A 66-residue minibinder against a Crp/Fnr-family regulator from Fusobacterium

The target is a transcriptional regulator of the Crp/Fnr family from Fusobacterium; the sequence shown may be one domain of it.

Target: MIKKEDRIYFEKLFPFWEKLTHQEKNYFIINSRTMTFTKGVDISSSPECFGLTIIKNGKIRVFLTSKEGKELSLFFLETMDIGVLTAQCIYPKLQVSINLHTEEVTEVIVMNPEAFSLMRKRNSEVSDFNMDLIYTRFSEIIEQMETALFVPLSVRLIRYLLKQEKKELIITQEEIARHLGSAREVITRNLKLLQNAGCLQVSRGKIQILSEEKLKTMLD

Starting minibinder: MRVLYVLSSDKDRSGNPVYLRIEELDNGDRSYRFRFVFNGEEITVDEDLALEALIFLFAKLYYENQ

Every structure and every binding outcome described here was computed by a structure prediction model, not measured in an experiment.

The first mutant combines three replacements, p.Leu7Tyr, p.Leu54Phe and p.Ile55Arg. In the starting design, Leu7 on the binder's first strand touches the target's Ile142. Leu54 and Ile55 lie on the binder's helix, Leu54 against the target's Phe138 and Ile141, Ile55 among its Leu64, Leu74, Ile98 and Ile141. When the three are introduced together, the complex with the target is predicted to be weaker, and the starting design remains the running best. The model does not settle on a reliable placement for the new side chains, so no new contacts can be read. A likely contributor is the charge of Arg55 in a greasy pocket, though the three changes cannot be separated.

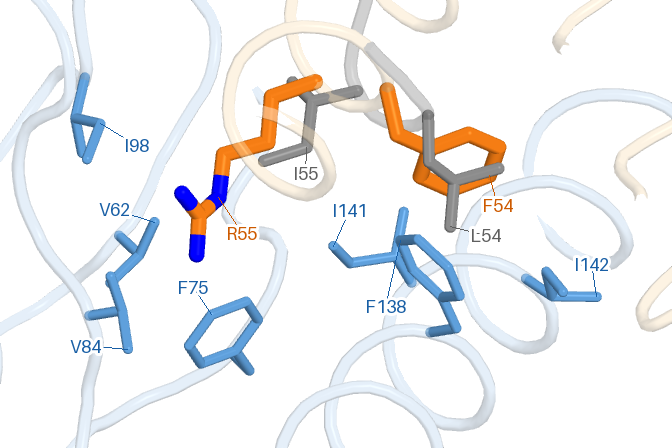
p.Leu54Phe and p.Ile55Arg, with the old side chains in gray, the new ones in orange and target residues in blue, among them Val62, Ile98, Phe138 and Ile141. These views use one predicted model apiece and draw its polar contacts as dashes; the text counts only contacts that most of the models share.

The next mutant carries p.Leu51Val, also on the helix. Leu51 rests against the target's Leu85, Arg137 and Phe138. What happens to predicted binding with p.Leu51Val is that it goes up, and the mutant becomes the running best. Val51 keeps Arg137 and Phe138, gives up Leu85 and reaches Ile134. The shorter side chain probably fits this shallow, mostly nonpolar patch with less crowding.

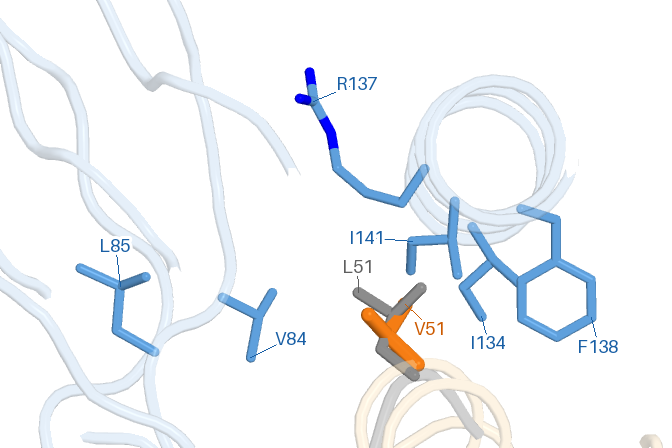
p.Leu51Val beside the target's Leu85, Ile134, Arg137 and Phe138.

The replacement p.Arg30Asn falls in a binder loop. Arg30 forms a salt bridge with the target's Asp128 and has no other listed contact. Entry note: the p.Arg30Asn variant of this binder is predicted to bind the target far more tightly than the running best, and it takes that place. Asn30 gives up the salt bridge and settles against the target's Lys121, Ser124 and Ser127. Its side chain hydrogen-bonds to the backbone of Lys121, and its own backbone hydrogen-bonds to Ser127. Elsewhere, the binder's Leu4 now meets the target's Tyr135 and Phe138. A short, uncharged polar side chain plausibly suits this site, where Lys121 would repel an arginine.

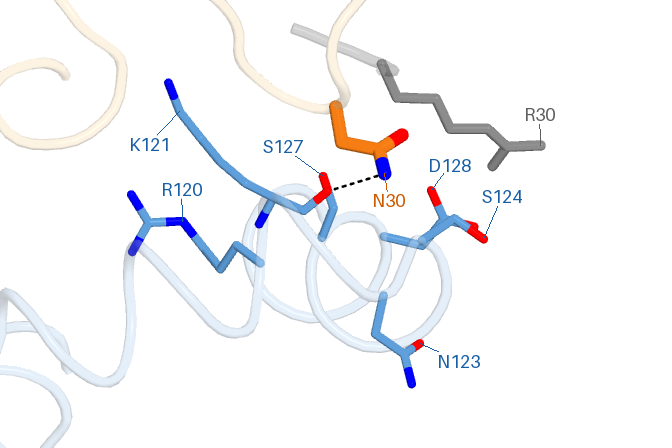
p.Arg30Asn near the target's Lys121, Ser124, Ser127 and Asp128.

Three strand residues change together in the next mutant: p.Tyr5His, p.Glu24Asp and p.Phe34Tyr. Tyr5 touches the target's Ile142 and Met145 and hydrogen-bonds to Glu146. Glu24 lies against the target's Met131 and Tyr135, with a hydrogen bond to Tyr135. Phe34 sits among the target's Met131, Ile134 and Phe138. If these replacements are introduced into the binder, binding to the target is expected to weaken greatly; the running best is kept. His5 loses Met145, Asp24 keeps only its hydrogen bond, and Tyr34 trades Met131 for Tyr135. Asn30 also loses its contacts with Lys121. Less nonpolar contact, notably with Met131, may explain part of the drop, but the share of each change is unknown.

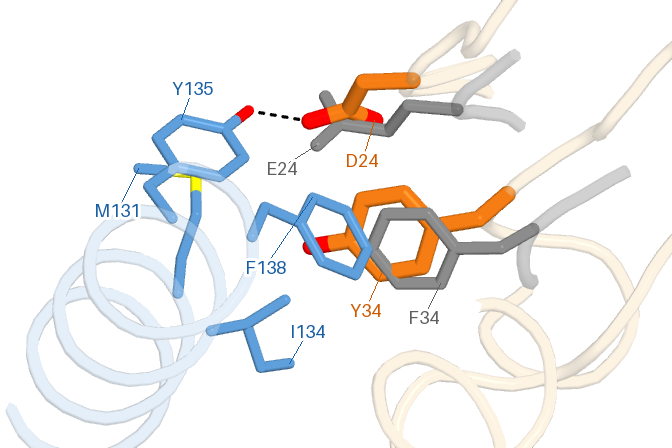
p.Glu24Asp and p.Phe34Tyr, shown with the target's Met131, Ile134, Tyr135 and Phe138.

At the end of the first strand, p.Ser9Tyr replaces a small residue that touches the target's Phe150. With p.Ser9Tyr, the predicted hold of the binder on the target is essentially unchanged, and the running best stands. Tyr9 still meets Phe150 and no other target residue, so the added aromatic bulk seems to find little new surface.

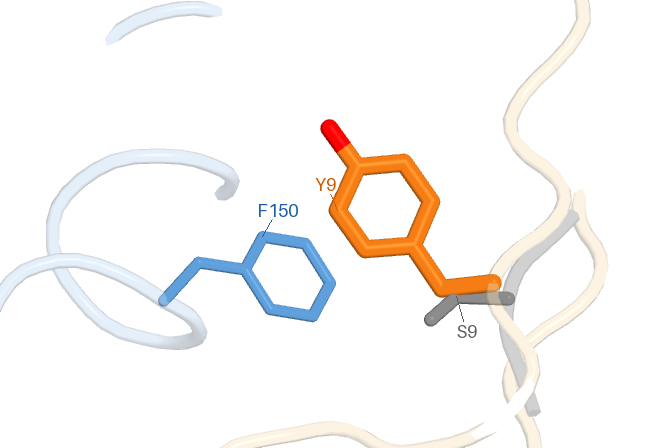
p.Ser9Tyr facing the target's Phe150.

The replacement p.Glu24Arg reverses a charge on the second strand. Glu24 touches the target's Met131 and Tyr135 and hydrogen-bonds to Tyr135. When p.Glu24Arg is introduced, the complex with the target is predicted to be about the same, and it is not carried forward. Arg24 keeps the hydrogen bond to Tyr135 but not the contact with Met131. Tyrosine is polar but uncharged, which may be why either charge is tolerated beside it.

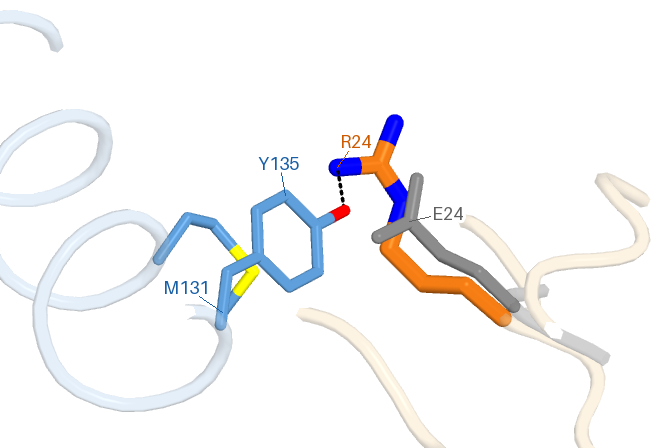
p.Glu24Arg beside the target's Met131 and Tyr135.

The next mutant has p.Arg2Tyr, near the start of the first strand. Arg2 makes one contact, a hydrogen bond to the target's Tyr135. What happens to predicted binding with p.Arg2Tyr is that it roughly stays put, so the running best does not change. Tyr2 makes no lasting contact with the target. The lost hydrogen bond was probably contributing little.

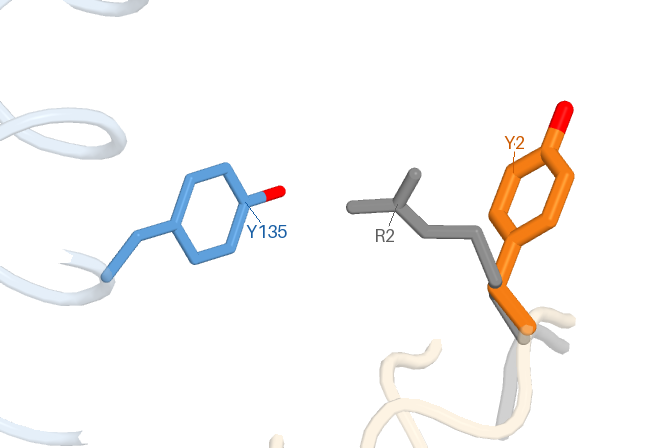
p.Arg2Tyr near the target's Tyr135.

The loop position returns with p.Asn30Gln, which lengthens the side chain by one carbon. Asn30 touches the target's Lys121, Ser124 and Ser127, with hydrogen bonds to Lys121 and Ser127. Entry note: the p.Asn30Gln variant of this binder is predicted to bind the target far less tightly than the running best, which therefore stays. Gln30 still touches Ser124 and Ser127 but leaves Lys121 and hydrogen-bonds to Asp128 instead. The binder's Leu4 also loses Tyr135 and Phe138. Since the amide group is the same, the extra length is the likely problem.

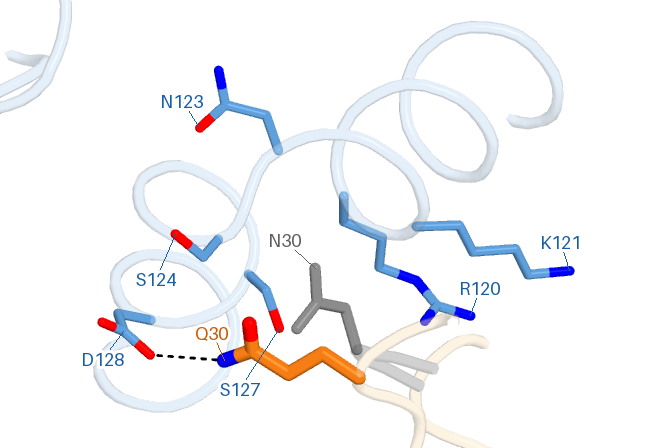
p.Asn30Gln near the target's Lys121, Ser124, Ser127 and Asp128.

Another triple mutant combines p.Glu41Lys on the fourth strand with p.Tyr62Trp and p.Tyr63Asp near the end of the helix. Glu41 has no steady contact with the target. Tyr62 touches the target's Leu72 and Ala148, and its side chain hydrogen-bonds to the backbone of Gly181. Tyr63 lies against the target's Leu64 and Ser66, with a side-chain hydrogen bond to the backbone of Lys70. If the three are introduced into the binder, binding to the target is expected to improve, and this mutant becomes the running best. Trp62 spreads over the target's Leu64, Thr65, Ser66, Lys70, Glu71, Leu72 and Gly181. Asp63 forms a salt bridge with Lys67, while Lys41 still touches nothing steadily. The wide aromatic surface and the new charge pairing are plausible reasons, but the trial does not divide the gain among the three.

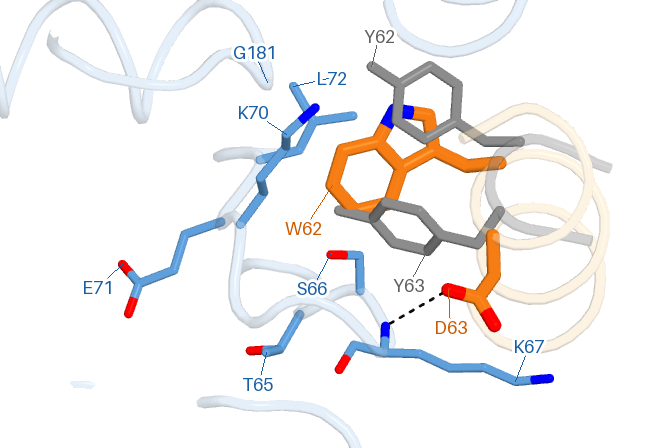
p.Tyr62Trp and p.Tyr63Asp, with target residues including Ser66, Lys67, Lys70 and Leu72.

The replacement p.Arg13Ala trims a loop residue. Arg13 touches the target's Leu149, Phe150 and Val151, shares a backbone-to-backbone hydrogen bond with Leu149, and lies close to the like-charged Arg156. With p.Arg13Ala, the predicted hold of the binder on the target is about the same, and the running best is retained. Ala13 keeps the backbone hydrogen bond and touches only Phe150. Relief from Arg156 may offset the lost contact.

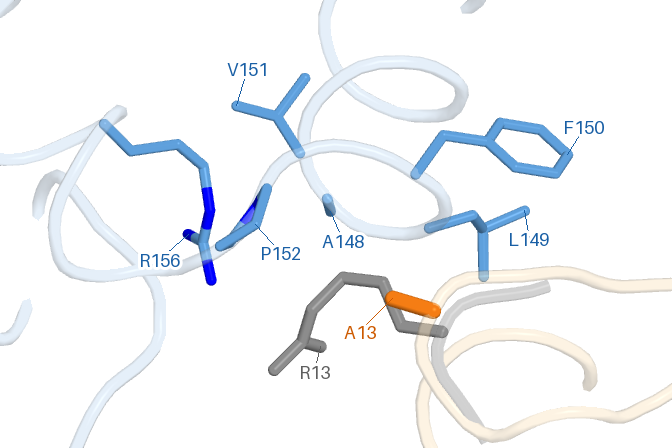
p.Arg13Ala near the target's Leu149, Phe150, Val151 and Arg156.

Position 51 is tested again with p.Val51Thr. Val51 lies against the target's Arg137 and Phe138. When p.Val51Thr is introduced, the complex with the target is predicted to be no different to speak of, and the running best stays. Thr51 makes only light contact with Arg137, Phe138 and Ile141. Threonine is close to valine in size and shape, which may be why the site accepts it.

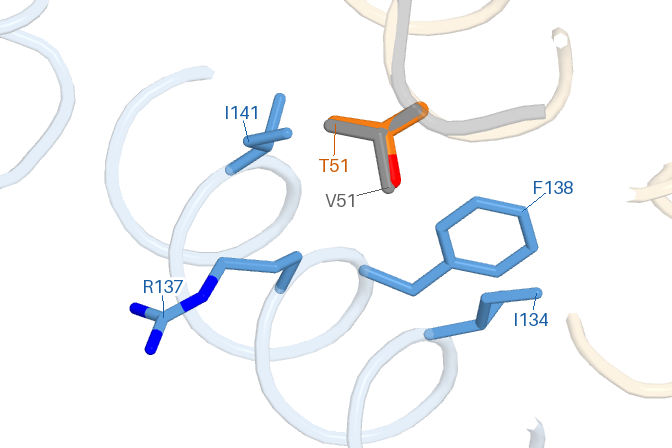
p.Val51Thr beside the target's Ile134, Arg137, Phe138 and Ile141.

The next mutant joins p.Arg2Glu and p.Leu7Val on the first strand to p.Ile55Met on the helix. Arg2 hydrogen-bonds to the target's Tyr135, Leu7 touches its Phe150, and Ile55 sits against its Leu74, Ile98 and Ile141. What happens to predicted binding with these replacements is that it goes down sharply, and the running best is kept. Glu2 has no steady contact, and Val7 only grazes Met145 and Glu146. Met55 keeps its old neighbors and adds Val62 and Phe75. The binder's Tyr5 loses Met145 and Glu146. The smaller Val7 may hold the strand less well, but the contacts do not single out a cause.

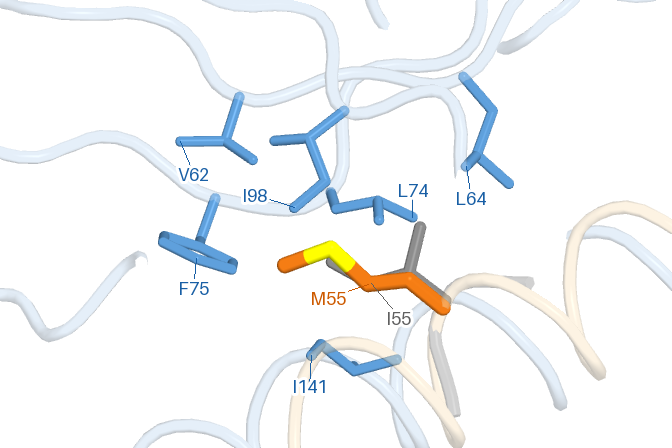
p.Ile55Met among target residues including Val62, Leu74, Phe75, Ile98 and Ile141.

Three conservative replacements come together next: p.Leu4Ile, p.Tyr32Phe and p.Glu52Asp. Leu4 touches the target's Tyr135 and Phe138, and Tyr32 its Met131. Glu52, on the helix, lies against the target's Ala87 and Ile98 and hydrogen-bonds to Thr86 and to the backbone of Thr86 and Ala87. Entry note: the variant of this binder with all three is predicted to bind the target about as tightly as the running best, which stays in place. Ile4 and Phe32 keep their predecessors' contacts, while Asp52 loses the hydrogen bonds to Thr86. Similar size and character probably account for the small net effect, though opposing effects could be hidden.

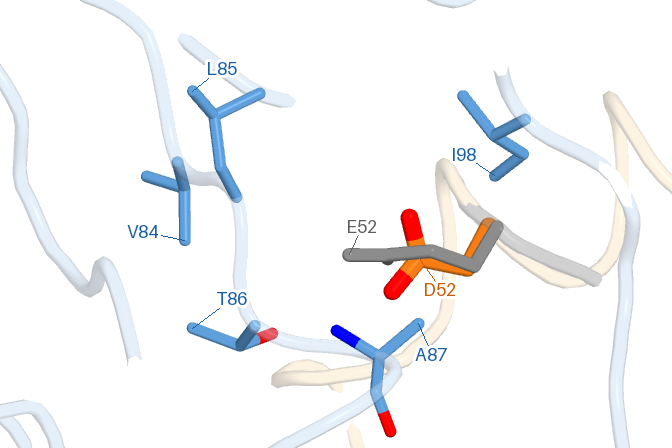
p.Glu52Asp near the target's Thr86, Ala87 and Ile98.

On the helix, p.Phe56Tyr adds a hydroxyl to a ring that touches the target's Val96. If p.Phe56Tyr is introduced into the binder, binding to the target is expected to stay about the same; the running best is unchanged. Tyr56 still meets Val96 and nothing more, so the ring appears to do the work.

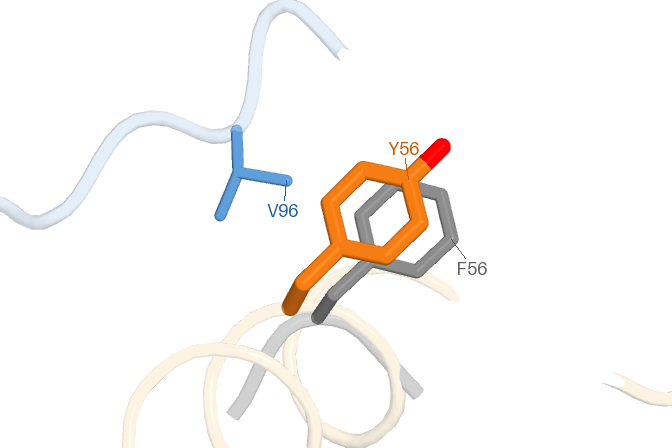
p.Phe56Tyr against the target's Val96.

The next mutant combines p.Asn30Arg, p.Phe56Glu and p.Trp62Tyr. Asn30 holds the target's Lys121, Ser124 and Ser127, Phe56 touches its Val96, and Trp62 covers the broad patch from Leu64 to Leu72 together with Gly181. With these replacements, the predicted hold of the binder on the target loosens greatly, and the running best stays. Arg30 returns to a salt bridge with Asp128, Glu56 touches Gln95 instead of Val96, and Tyr62 keeps only Ser66 and Leu72. Leu4 again loses Tyr135 and Phe138. Arginine near Lys121 is a likely part of the cause, but the trial does not isolate it.

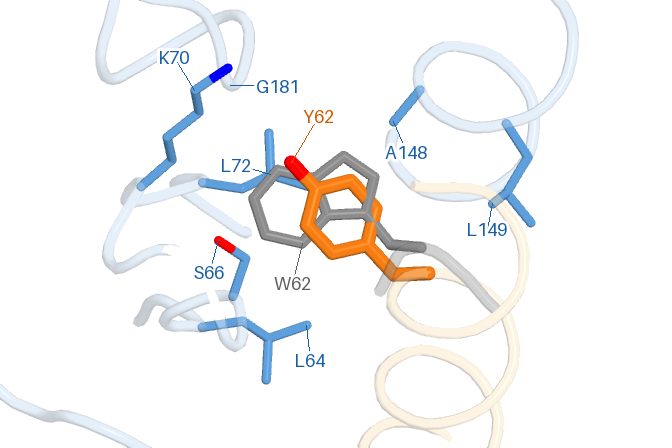
p.Trp62Tyr with target residues including Leu64, Ser66, Lys70, Leu72 and Gly181.

The overall best is the mutant that brought in Lys41, Trp62 and Asp63 on top of Asn30 and Val51, and it is predicted to bind far more tightly than the starting design.

Best design: MRVLYVLSSDKDRSGNPVYLRIEELDNGDNSYRFRFVFNGKEITVDEDLAVEALIFLFAKLWDENQ

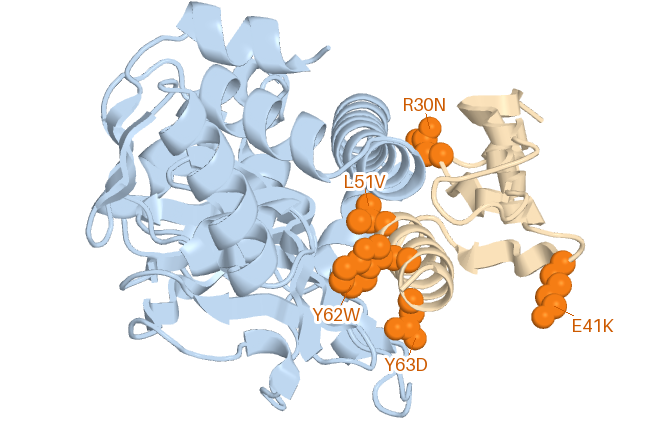
The whole complex, with the target in pale blue, the binder in pale orange and the side chains that differ from the starting design as orange spheres.

The predictions favor a binder that meets this target with a largely nonpolar face edged by a few well-placed polar groups. Position 30 is the clearest case: asparagine beside Lys121, Ser124 and Ser127 is favored, while glutamine alone is much worse and arginine is worse wherever it is compared. Position 51 favors a compact, branched side chain, valine or threonine, over leucine. Positions 54 and 55 face a greasy pocket formed by target residues such as Leu74, Ile98, Phe138 and Ile141; leucine and isoleucine serve there, and a charge at 55 is best avoided, though it was tried only in company. Phe34 and Leu7 also look worth keeping, with the same reservation. At 62 and 63, a broad tryptophan over Leu72 and an aspartate near Lys67 are favored as a pair, without proof of either alone. An aromatic ring suits position 56, facing Val96. Positions 2, 9, 13 and 24 tolerate at least one quite different side chain, so they are places to adjust other properties, not to seek large gains.